The target is a probable nicotinate-nucleotide adenylyltransferase from Pseudomonadota, or possibly one domain of it. Its site combines a helical surface of charged and hydrophobic side chains with a neighbouring loop.

Target sequence: MAGRQICIIGGTFNPIHMGHLQMARSAQAQCMADEVWFMPAGQPWQKPNAELAPADVRKKLVELAIDGVHSWRVEPFEIEHEGPTYTVDTLEKLSEQHPDHKFSFVIGADQLANLTSWKHWQSLFDYARIGVVDRTQWGDFQVPEALKRHLLQDRLFRIPMPSVNISSTQIRRQFELLGSANAEVEETARFKLEACLPTAVFKYLTQHPVYGRAQP

Starting design, a 71-residue minibinder: MNKDVNLDEFLANLTKGALAVGSSEDPEEKALFSDLKDIFYRLVFQGVPLSDVPDEKDDLLDRIEEALSKR

Computed backbone of the complex, before any changes:
């Protein structure tokens, strides 16, 4: 195949949820991308222990969530890499592996605010465009001064997205409630989980007690 | 059922309906459960105002009331 337009969505995916899928749909549309690559993080230093599912489990959840979407793929680079991964190093390697592809890397507004603290952040633009999810829907897209030239040169761009307020932390808390002896508490948690998770992800997590106590 | 409800009251009715039909094998109740999940997602996770979906709200309240009446 000739070179393709690829949107990369990085994340811990602990677990992946419908908010991530909405982000992928919005990013794919804005970039006119041929493919979306979901790239699970390896081991982030800031969140090492009890609440982080194993990388192979997080990869499996992403596979389940995107099953049946031909243009969506899992990119395992960071979970197969030993040691810390920096986005600039990942994008450099992916560009070397796929010299004909054009990459857009997707970030949130909070990540944009701190982008200049990332390792070799100026070099990111040698390997990819940067797309910023903008949930404001109200107009002004706030860009730090150091980054404004990239916006003017279309190396940094806005991805409009409907507001989606889903938290992986609250999802993990709801899974703990599935073990409740109180039927109303358990059933309420189940309804909320089914509303914000892909069906296959929900089923997997109820059968494999990754985030909650084992089911009785 | 009182259909002049604010968001909190409507979400309470959604949850009550979901609890009533969540384990049902009846095709109409399975469809209701699916519709309750969908509107919950839009109202809670996407922040769609309840005032934007008045007909859907009224329809779901009626269907919830009917499901509850069978219990």
């Amino acid at each position: 195949m000739a070179g393709r337009q690829i949107c990369i969505i990085g994340g811990t995916f602990n677990p992946i949820h419908m908010g991530h899928l909405q982000m992928a749909r919005s990013a794919q549309a804005q970039c006119m991308a041929d493919e979306v690559w979901f790239m699970p993080a390896g081991q982030p230093w800031q969140k090492p222990n009890a609440e982080l599912a194993p990388a192979d489990v997080r990869k499996k959840l992403v596979e389940l969530a995107i099953d049946g979407v031909h243009s969506w793929r899992v990119e395992p680079f960071e979970i197969e890499h030993e040691g810390p991964t920096y986005t600039v190093d990942t994008l450099e390697k992916l560009s070397e592996q796929h010299p004909d592809h054009k990459f857009s890397f997707v970030i949130g507004a909070d990540q944009l605010a701190n982008l200049t603290s990332w390792k070799h952040w100026q070099s990111l633009f040698d390997y990819a465009r940067i797309g910023v999810v903008d949930r404001t829907q109200w107009g002004d897209f706030q860009v730090p001064e150091a980054l404004k030239r990239h916006l003017l040169q279309d190396r940094l761009f806005r991805i409009p997205m409907p507001s989606v307020n889903i938290s992986s932390t609250q999802i993990r808390r709801q899974f703990e409630l599935l073990g409740s002896a109180n039927a109303e508490v358990e059933e309420t948690a189940r309804f909320k989980l089914e509303a914000c998770l892909p069906t296959a992800v929900f089923k997997y997590l109820t059968q494999h007690p990754v985030y909650g106590r084992a089911q009785p | 059922m009182n259909k002049d409800v604010n968001l909190d009251e409507f979400l309470a009715n959604l949850t009550k309906g979901a609890l009533a039909v969540g384990s049902s094998e009846d095709p109409e109740e399975k469809a209701l459960f699916s519709d309750l999940k969908d509107i919950f997602y839009r109202l809670v996770f996407q922040g769609v105002p309840l005032s934007d979906v008045p007909d859907e709200k009224d329809d779901l309240l009626d269907r919830i009331e009917e499901a509850l009446s069978k219990r």

Every structure and binding outcome here comes from computation, and none has been measured. Each step makes one substitution in the running best, beginning with the starting design.

## Step 1: Phe33Tyr

Binder Phe33, in helix 2, rests against target Phe191 and Glu194. Is Phe33Tyr worth keeping?

Yes, predicted binding improves, and this becomes the running best. Tyrosine keeps both contacts and adds a hydrogen bond to Glu194, which probably explains the gain.

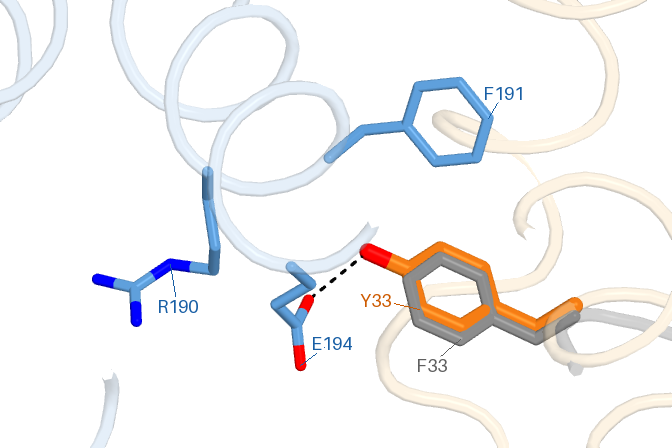
Phe33Tyr beside target Arg190, Phe191 and Glu194, with the old side chain gray, the new one orange and target residues blue. Here and below, any dashes link polar atoms that lie close in one sampled model; some don't hold up in repeat predictions, and the text doesn't count them.

## Step 2: Tyr41Ile

Binder Tyr41, in helix 2, touches target Met18 and Ile166. Is Tyr41Ile good or bad for binding?

Very bad, by prediction, so Tyr41 stays. The variant cannot be placed reliably on the target. Isoleucine is hydrophobic, but may lack the ring's reach and flat face.

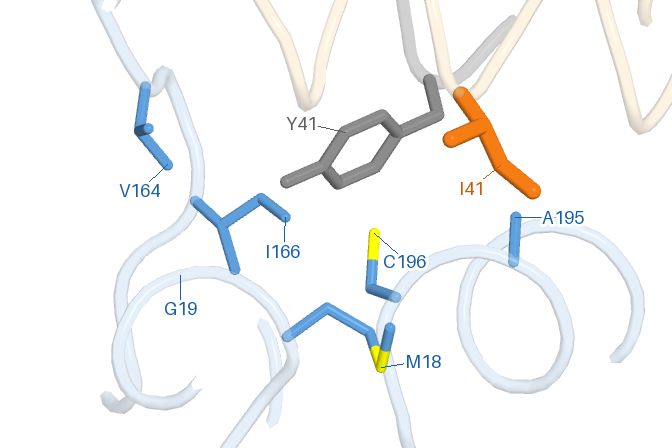
Tyr41Ile with target Met18, Val164, Ile166, Ala195 and Cys196.

## Step 3: Phe45Trp

Binder Phe45, in helix 2, meets target Ile166 and Cys196, and its backbone hydrogen-bonds to that of target Asn165. Does Phe45Trp help or harm?

It greatly harms predicted binding and is dropped. No dependable complex emerges, perhaps because the larger double ring cannot fit beside the loop while the backbones stay paired.

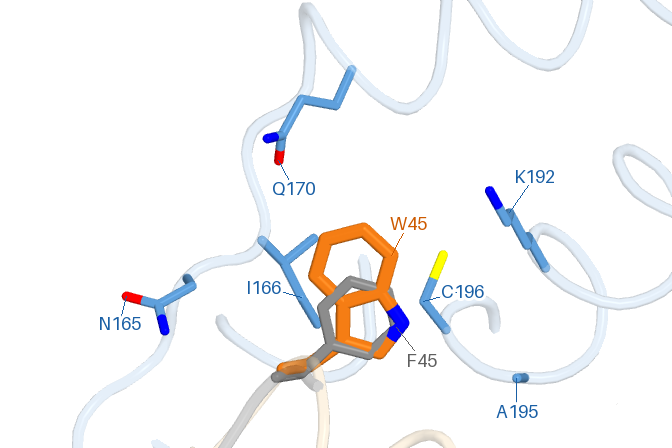
Phe45Trp among target Asn165, Ile166, Lys192, Ala195 and Cys196.

## Step 4: Leu36Tyr

Binder Leu36, in helix 2, leans on target Phe191. Is Leu36Tyr at least as good as the running best?

No, its modelled binding falls far short, and leucine remains. The binder's position becomes uncertain. A long, rigid ring may crowd a space that suits leucine.

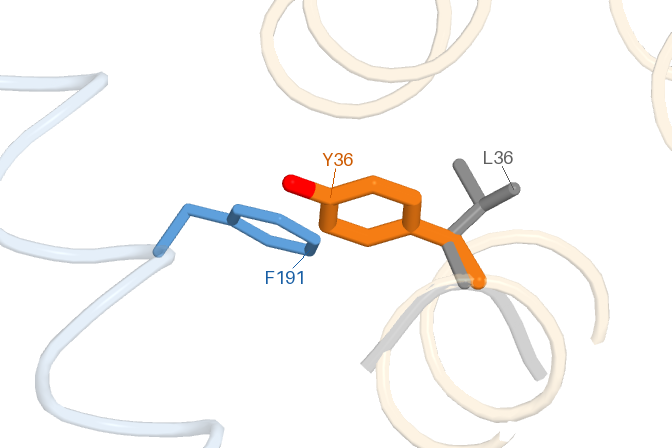
Leu36Tyr laid onto the earlier design's pose, beside target Phe191.

## Step 5: Phe40Met

Binder Phe40, in helix 2, lies against target Phe191 and Lys192. Would Phe40Met be worth adopting?

No, predicted binding declines sharply, and no trustworthy arrangement is found. Flexible methionine probably cannot replace the broad surface that a ring offers to the target's phenylalanine and lysine.

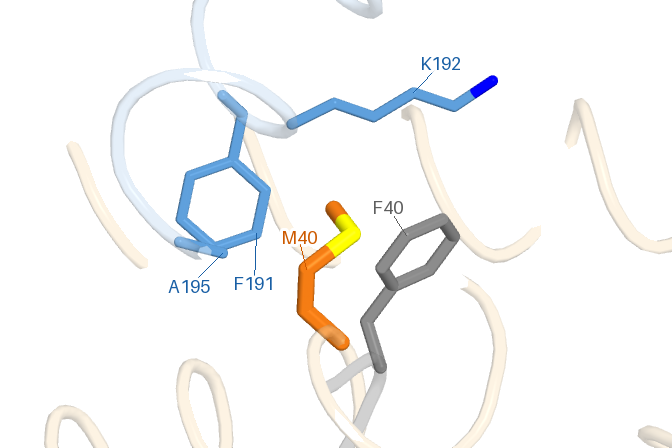
Phe40Met with target Phe191, Lys192 and Ala195.

## Step 6: Ala18Tyr

Binder Ala18, in helix 1, touches target Phe191. Is Ala18Tyr good for binding, or bad?

Bad, in the prediction, so alanine stays. Tyrosine contacts target Phe191 and Glu194 and hydrogen-bonds to the latter. However, binder Tyr33 and Leu36 lose Phe191, and binder Leu19 loses target Glu184. The added bulk seems to displace its neighbours.

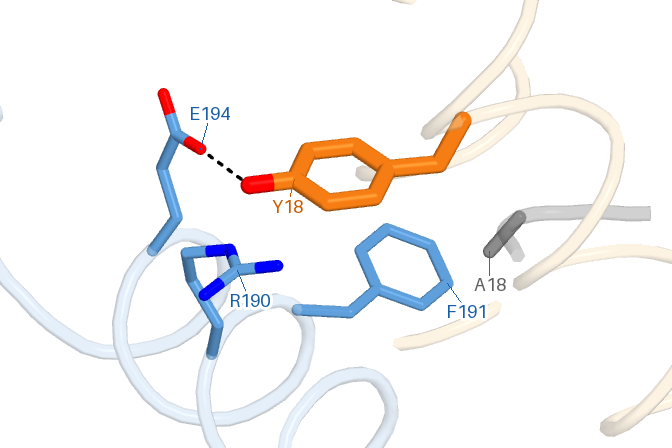
Ala18Tyr near target Arg190, Phe191 and Glu194.

## Step 7: Tyr41Trp

Tyr41Trp enlarges the binder ring that meets target Met18 and Ile166. Does it help binding or hurt it?

It hurts computed binding and is set aside. The pose is too uncertain to show contacts. The loss is smaller than with isoleucine, suggesting that another aromatic ring partly stands in for tyrosine.

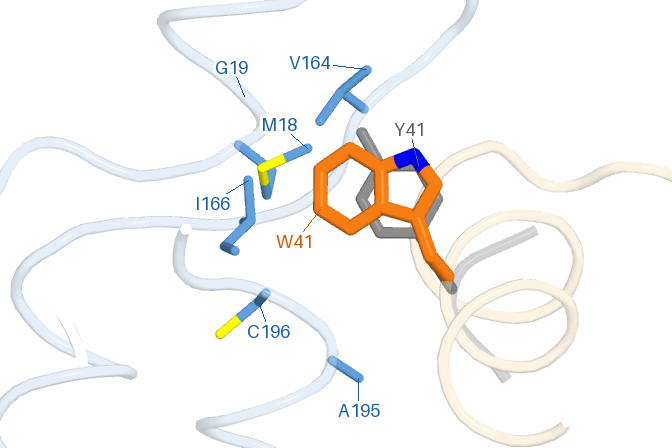
Tyr41Trp with target Met18, Val164, Ile166, Ala195 and Cys196.

## Step 8: Leu19Arg

Binder Leu19, in helix 1, sits against target Glu184 and Glu187. Does Leu19Arg match the running best?

Yes, and it surpasses it in predicted binding, so Arg19 is carried forward with Tyr33. Arginine keeps both contacts and hydrogen-bonds to target Thr188. A positive side chain plausibly suits this acidic patch better than leucine, although no salt bridge appears.

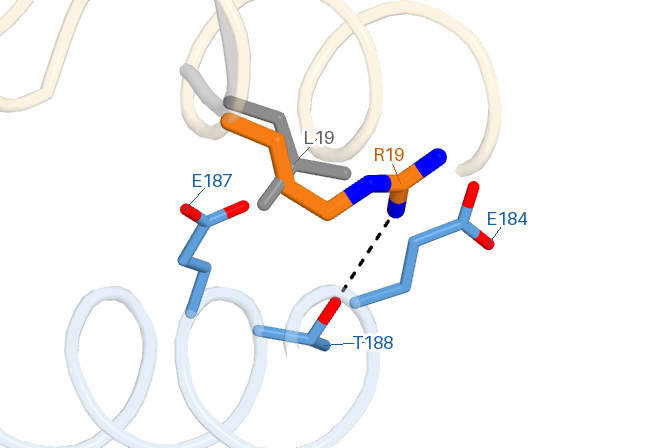
Leu19Arg beside target Glu184, Glu187 and Thr188.

## Step 9: Phe45Arg

Phe45Arg replaces the binder ring lying on target Ile166 and Cys196, beside the backbone bond to Asn165. Is it worth keeping?

No, expected binding drops steeply, and the binder has no clear placement. Holding a charge against these largely nonpolar residues is probably costly.

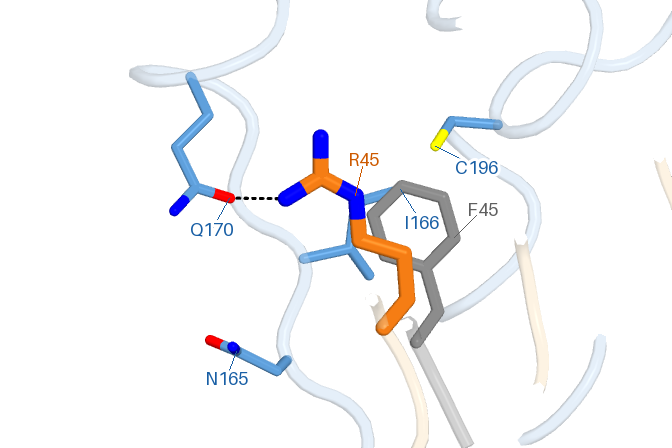
Phe45Arg with target Asn165, Ile166, Gln170 and Cys196.

## Step 10: Gln46Leu

Binder Gln46, in helix 2, only grazes target Ser163 and Val164. Is Gln46Leu good or bad?

Neither: predicted binding is about the same, and glutamine stays. Leucine settles against Val164, and binder Phe45 picks up target Ala195. These contacts bring no evident benefit, perhaps because position 46 lies at the rim of the interface.

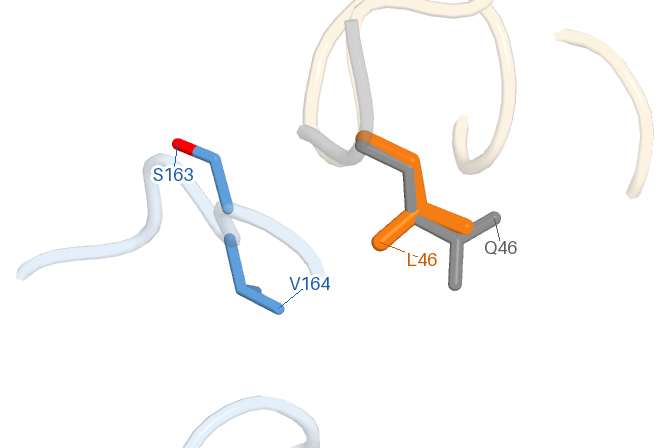
Gln46Leu next to target Ser163 and Val164.

## Step 11: Phe45Glu

Binder Phe45 still covers target Ile166 and Cys196 and pairs backbones with Asn165. Is Phe45Glu a help or a harm?

It does severe harm to modelled binding and is discarded. No reliable pose results. Glutamate likely fails because it removes the hydrophobic ring and brings a charge that prefers water.

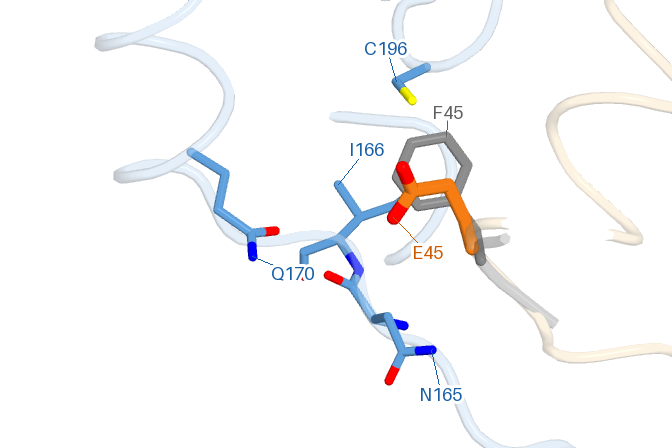
Phe45Glu with target Asn165, Ile166, Gln170 and Cys196.

## Step 12: Phe45Pro

Phe45Pro alters both the binder side chain touching target Ile166 and Cys196 and the backbone bonded to Asn165. Does it measure up to the running best?

No, predicted binding is far weaker, and Phe45 remains. The complex cannot be modelled with confidence. Proline lacks both the aromatic ring and an amide hydrogen, so it may lose packing and distort the helix.

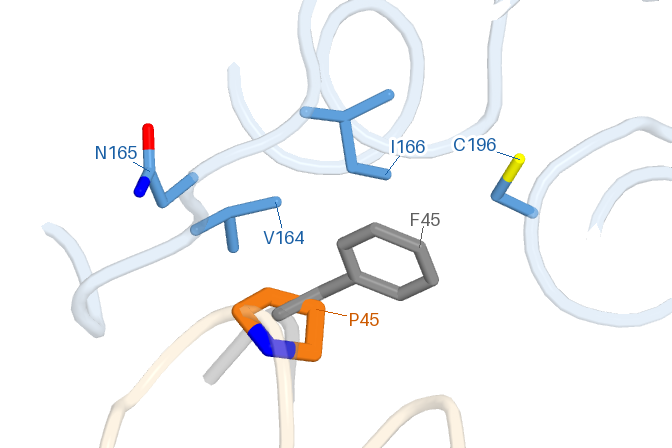
Phe45Pro laid onto the earlier design's pose, with target Val164, Asn165, Ile166 and Cys196.

## Step 13: Ala18Arg

Ala18Arg lengthens the small binder side chain facing target Phe191. Would it be worth adopting?

No, computed binding declines. Arginine forms salt bridges with target Glu187 and Glu194 and touches Phe191 and the like-charged Arg190. Binder Leu14 gains target Phe191, and binder Phe40 gains target Ala195.

Against that, binder Arg19 loses its contact with target Glu184 and its hydrogen bond to Thr188, while binder Tyr33 loses Phe191. As with tyrosine here, disturbed neighbours seem to outweigh the new bonds, and charge repulsion may add to the cost.

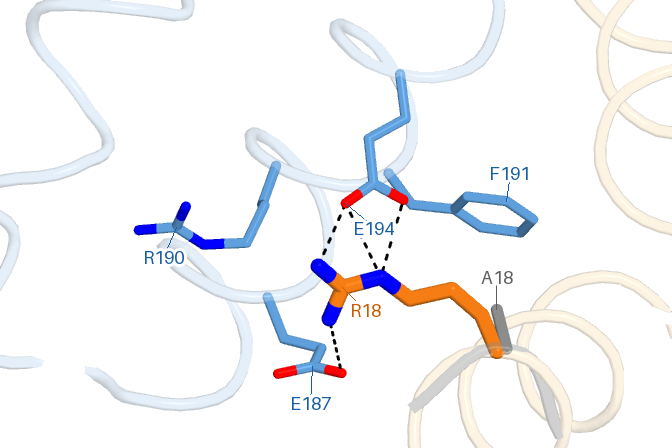
Ala18Arg, with the old binder laid onto the new pose, beside target Glu187, Arg190, Phe191 and Glu194.

## Step 14: Phe40Asp

Binder Phe40 presses on target Phe191 and Lys192. Is Phe40Asp good or bad for binding?

Very bad, according to the prediction, so the ring stays. The variant finds no convincing position. Aspartate could in principle pair with lysine but, like methionine, it gives up an aromatic surface that appears to matter.

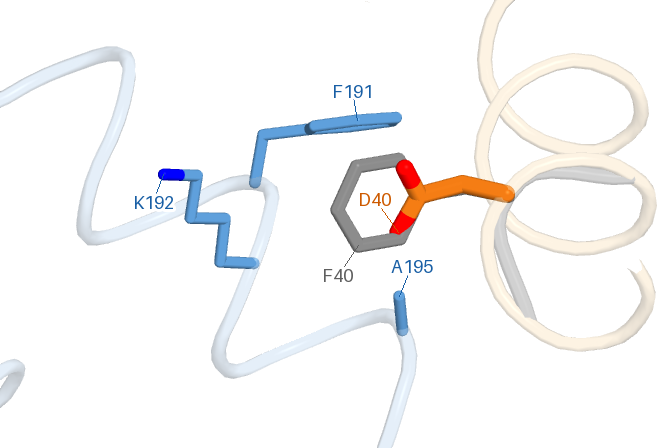
Phe40Asp laid onto the earlier design's pose, with target Phe191, Lys192 and Ala195.

## Step 15: Lys37Glu

Binder Lys37, in helix 2, runs along target Phe191, Glu194 and Ala195. Does Lys37Glu help or harm?

It harms predicted binding badly and is rejected. How the variant would dock is unclear. Reversing the charge probably turns attraction to Glu194 into repulsion.

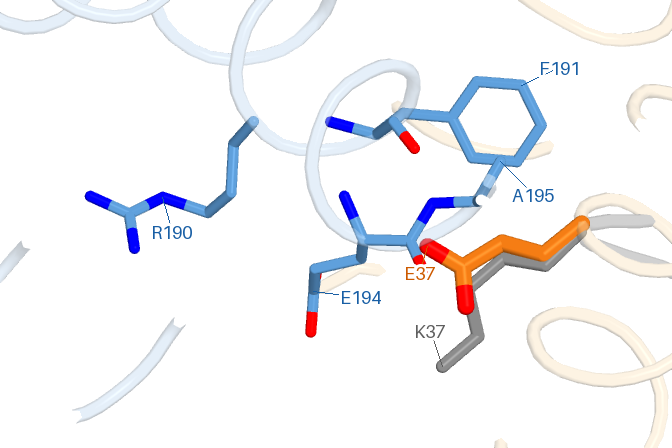
Lys37Glu laid onto the earlier design's pose, with target Arg190, Phe191, Glu194 and Ala195.

## Step 16: Tyr41Asn

Tyr41Asn puts a small polar side chain where the binder touches target Met18 and Ile166. Does it hold its own against the running best?

No, it falls far short in modelled binding, and tyrosine is retained. Asparagine hydrogen-bonds to the backbone of target Ala195 but loses both hydrophobic contacts. One polar bond apparently cannot repay that packing.

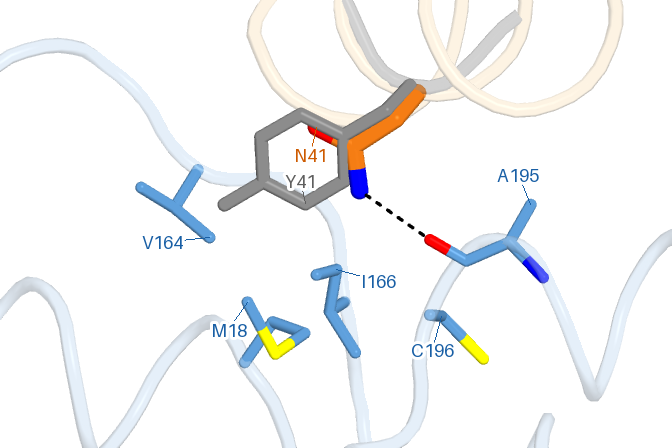
Tyr41Asn with target Met18, Val164, Ile166, Ala195 and Cys196.

## Step 17: Lys37Met

Lys37Met removes the charge from the binder side chain touching target Phe191, Glu194 and Ala195. Is it worth keeping?

No, predicted binding declines heavily, leaving no credible pose. Methionine is similarly slender and should not repel Glu194, so lysine's positive charge itself seems important.

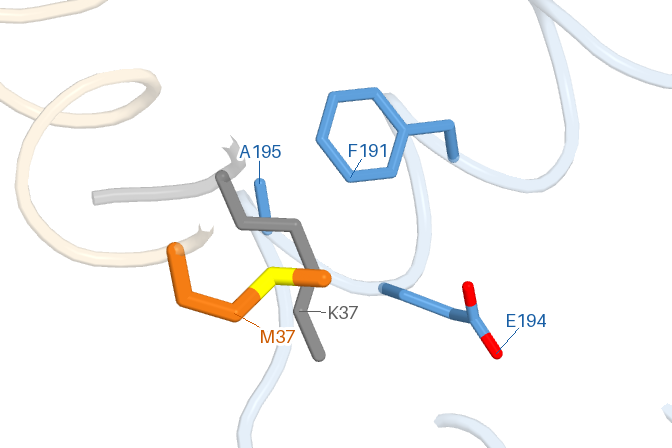
Lys37Met beside target Phe191, Glu194 and Ala195.

## Step 18: Thr15Tyr

Binder Thr15, in helix 1, contacts target Thr188. Is Thr15Tyr good or bad for binding?

Very good: predicted binding rises greatly, and this becomes the running best. Tyrosine keeps Thr188 and reaches target Phe191 and Lys192. Binder Leu14 also gains Phe191, and binder Phe40 gains target Ala195. The ring probably fills unused space and helps seat both helices.

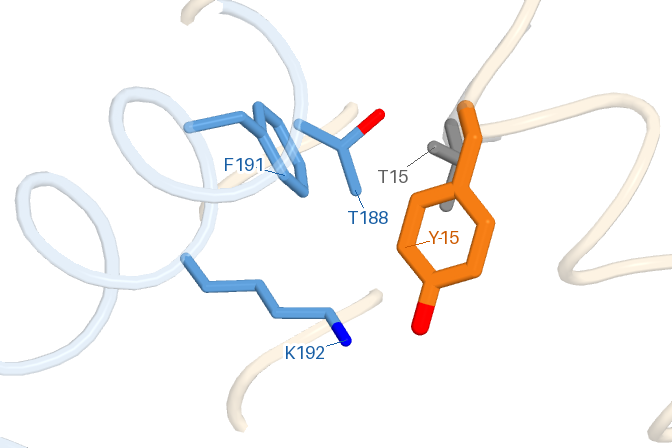
Thr15Tyr with target Thr188, Phe191 and Lys192.

## Which design is best overall?

The design carrying Thr15Tyr + Leu19Arg + Phe33Tyr ranks highest. It is predicted to bind far better than the start, and its interface is modelled with confidence.

Final sequence: MNKDVNLDEFLANLYKGARAVGSSEDPEEKALYSDLKDIFYRLVFQGVPLSDVPDEKDDLLDRIEEALSKR

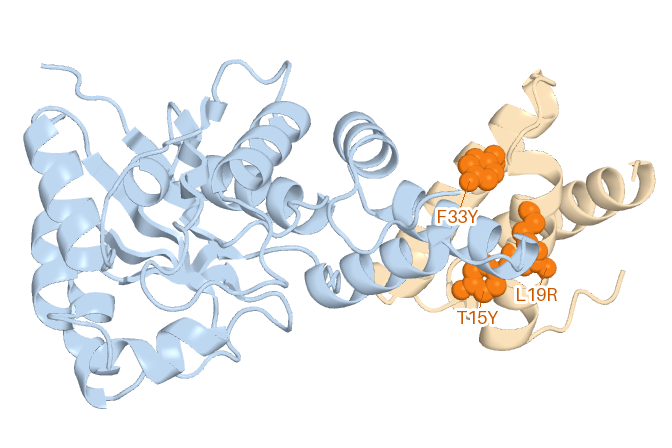
The whole final complex, with the target pale blue, the binder pale orange and side chains that differ from the start as orange spheres.

## What does this target want from a binder?

The predictions favor surrounding target Phe191 from two helices, using binder Leu14, Tyr15 and Ala18 on the first and Tyr33, Leu36, Lys37 and Phe40 on the second. Size preferences are local: a large ring suits position 15, while position 18 does best small and position 36 prefers leucine to tyrosine. Position 40 appears to need its aromatic ring.

At the patch around target Ile166, they favor binder Tyr41 and Phe45, with the backbone hydrogen bond to target Asn165 intact. Even tryptophan serves worse at both positions, so shape seems to count alongside hydrophobicity.

Near the target's glutamates, the predictions favor positive side chains at binder positions 19 and 37 and a hydrogen-bonding tyrosine at 33. Each successful substitution keeps the old residue's contacts and adds to them.

They argue against bulk at binder positions 18 and 36, replacing the rings at 40, 41 and 45, removing the positive charge at 37, and gaining a hydrogen bond or salt bridge at the expense of existing packing.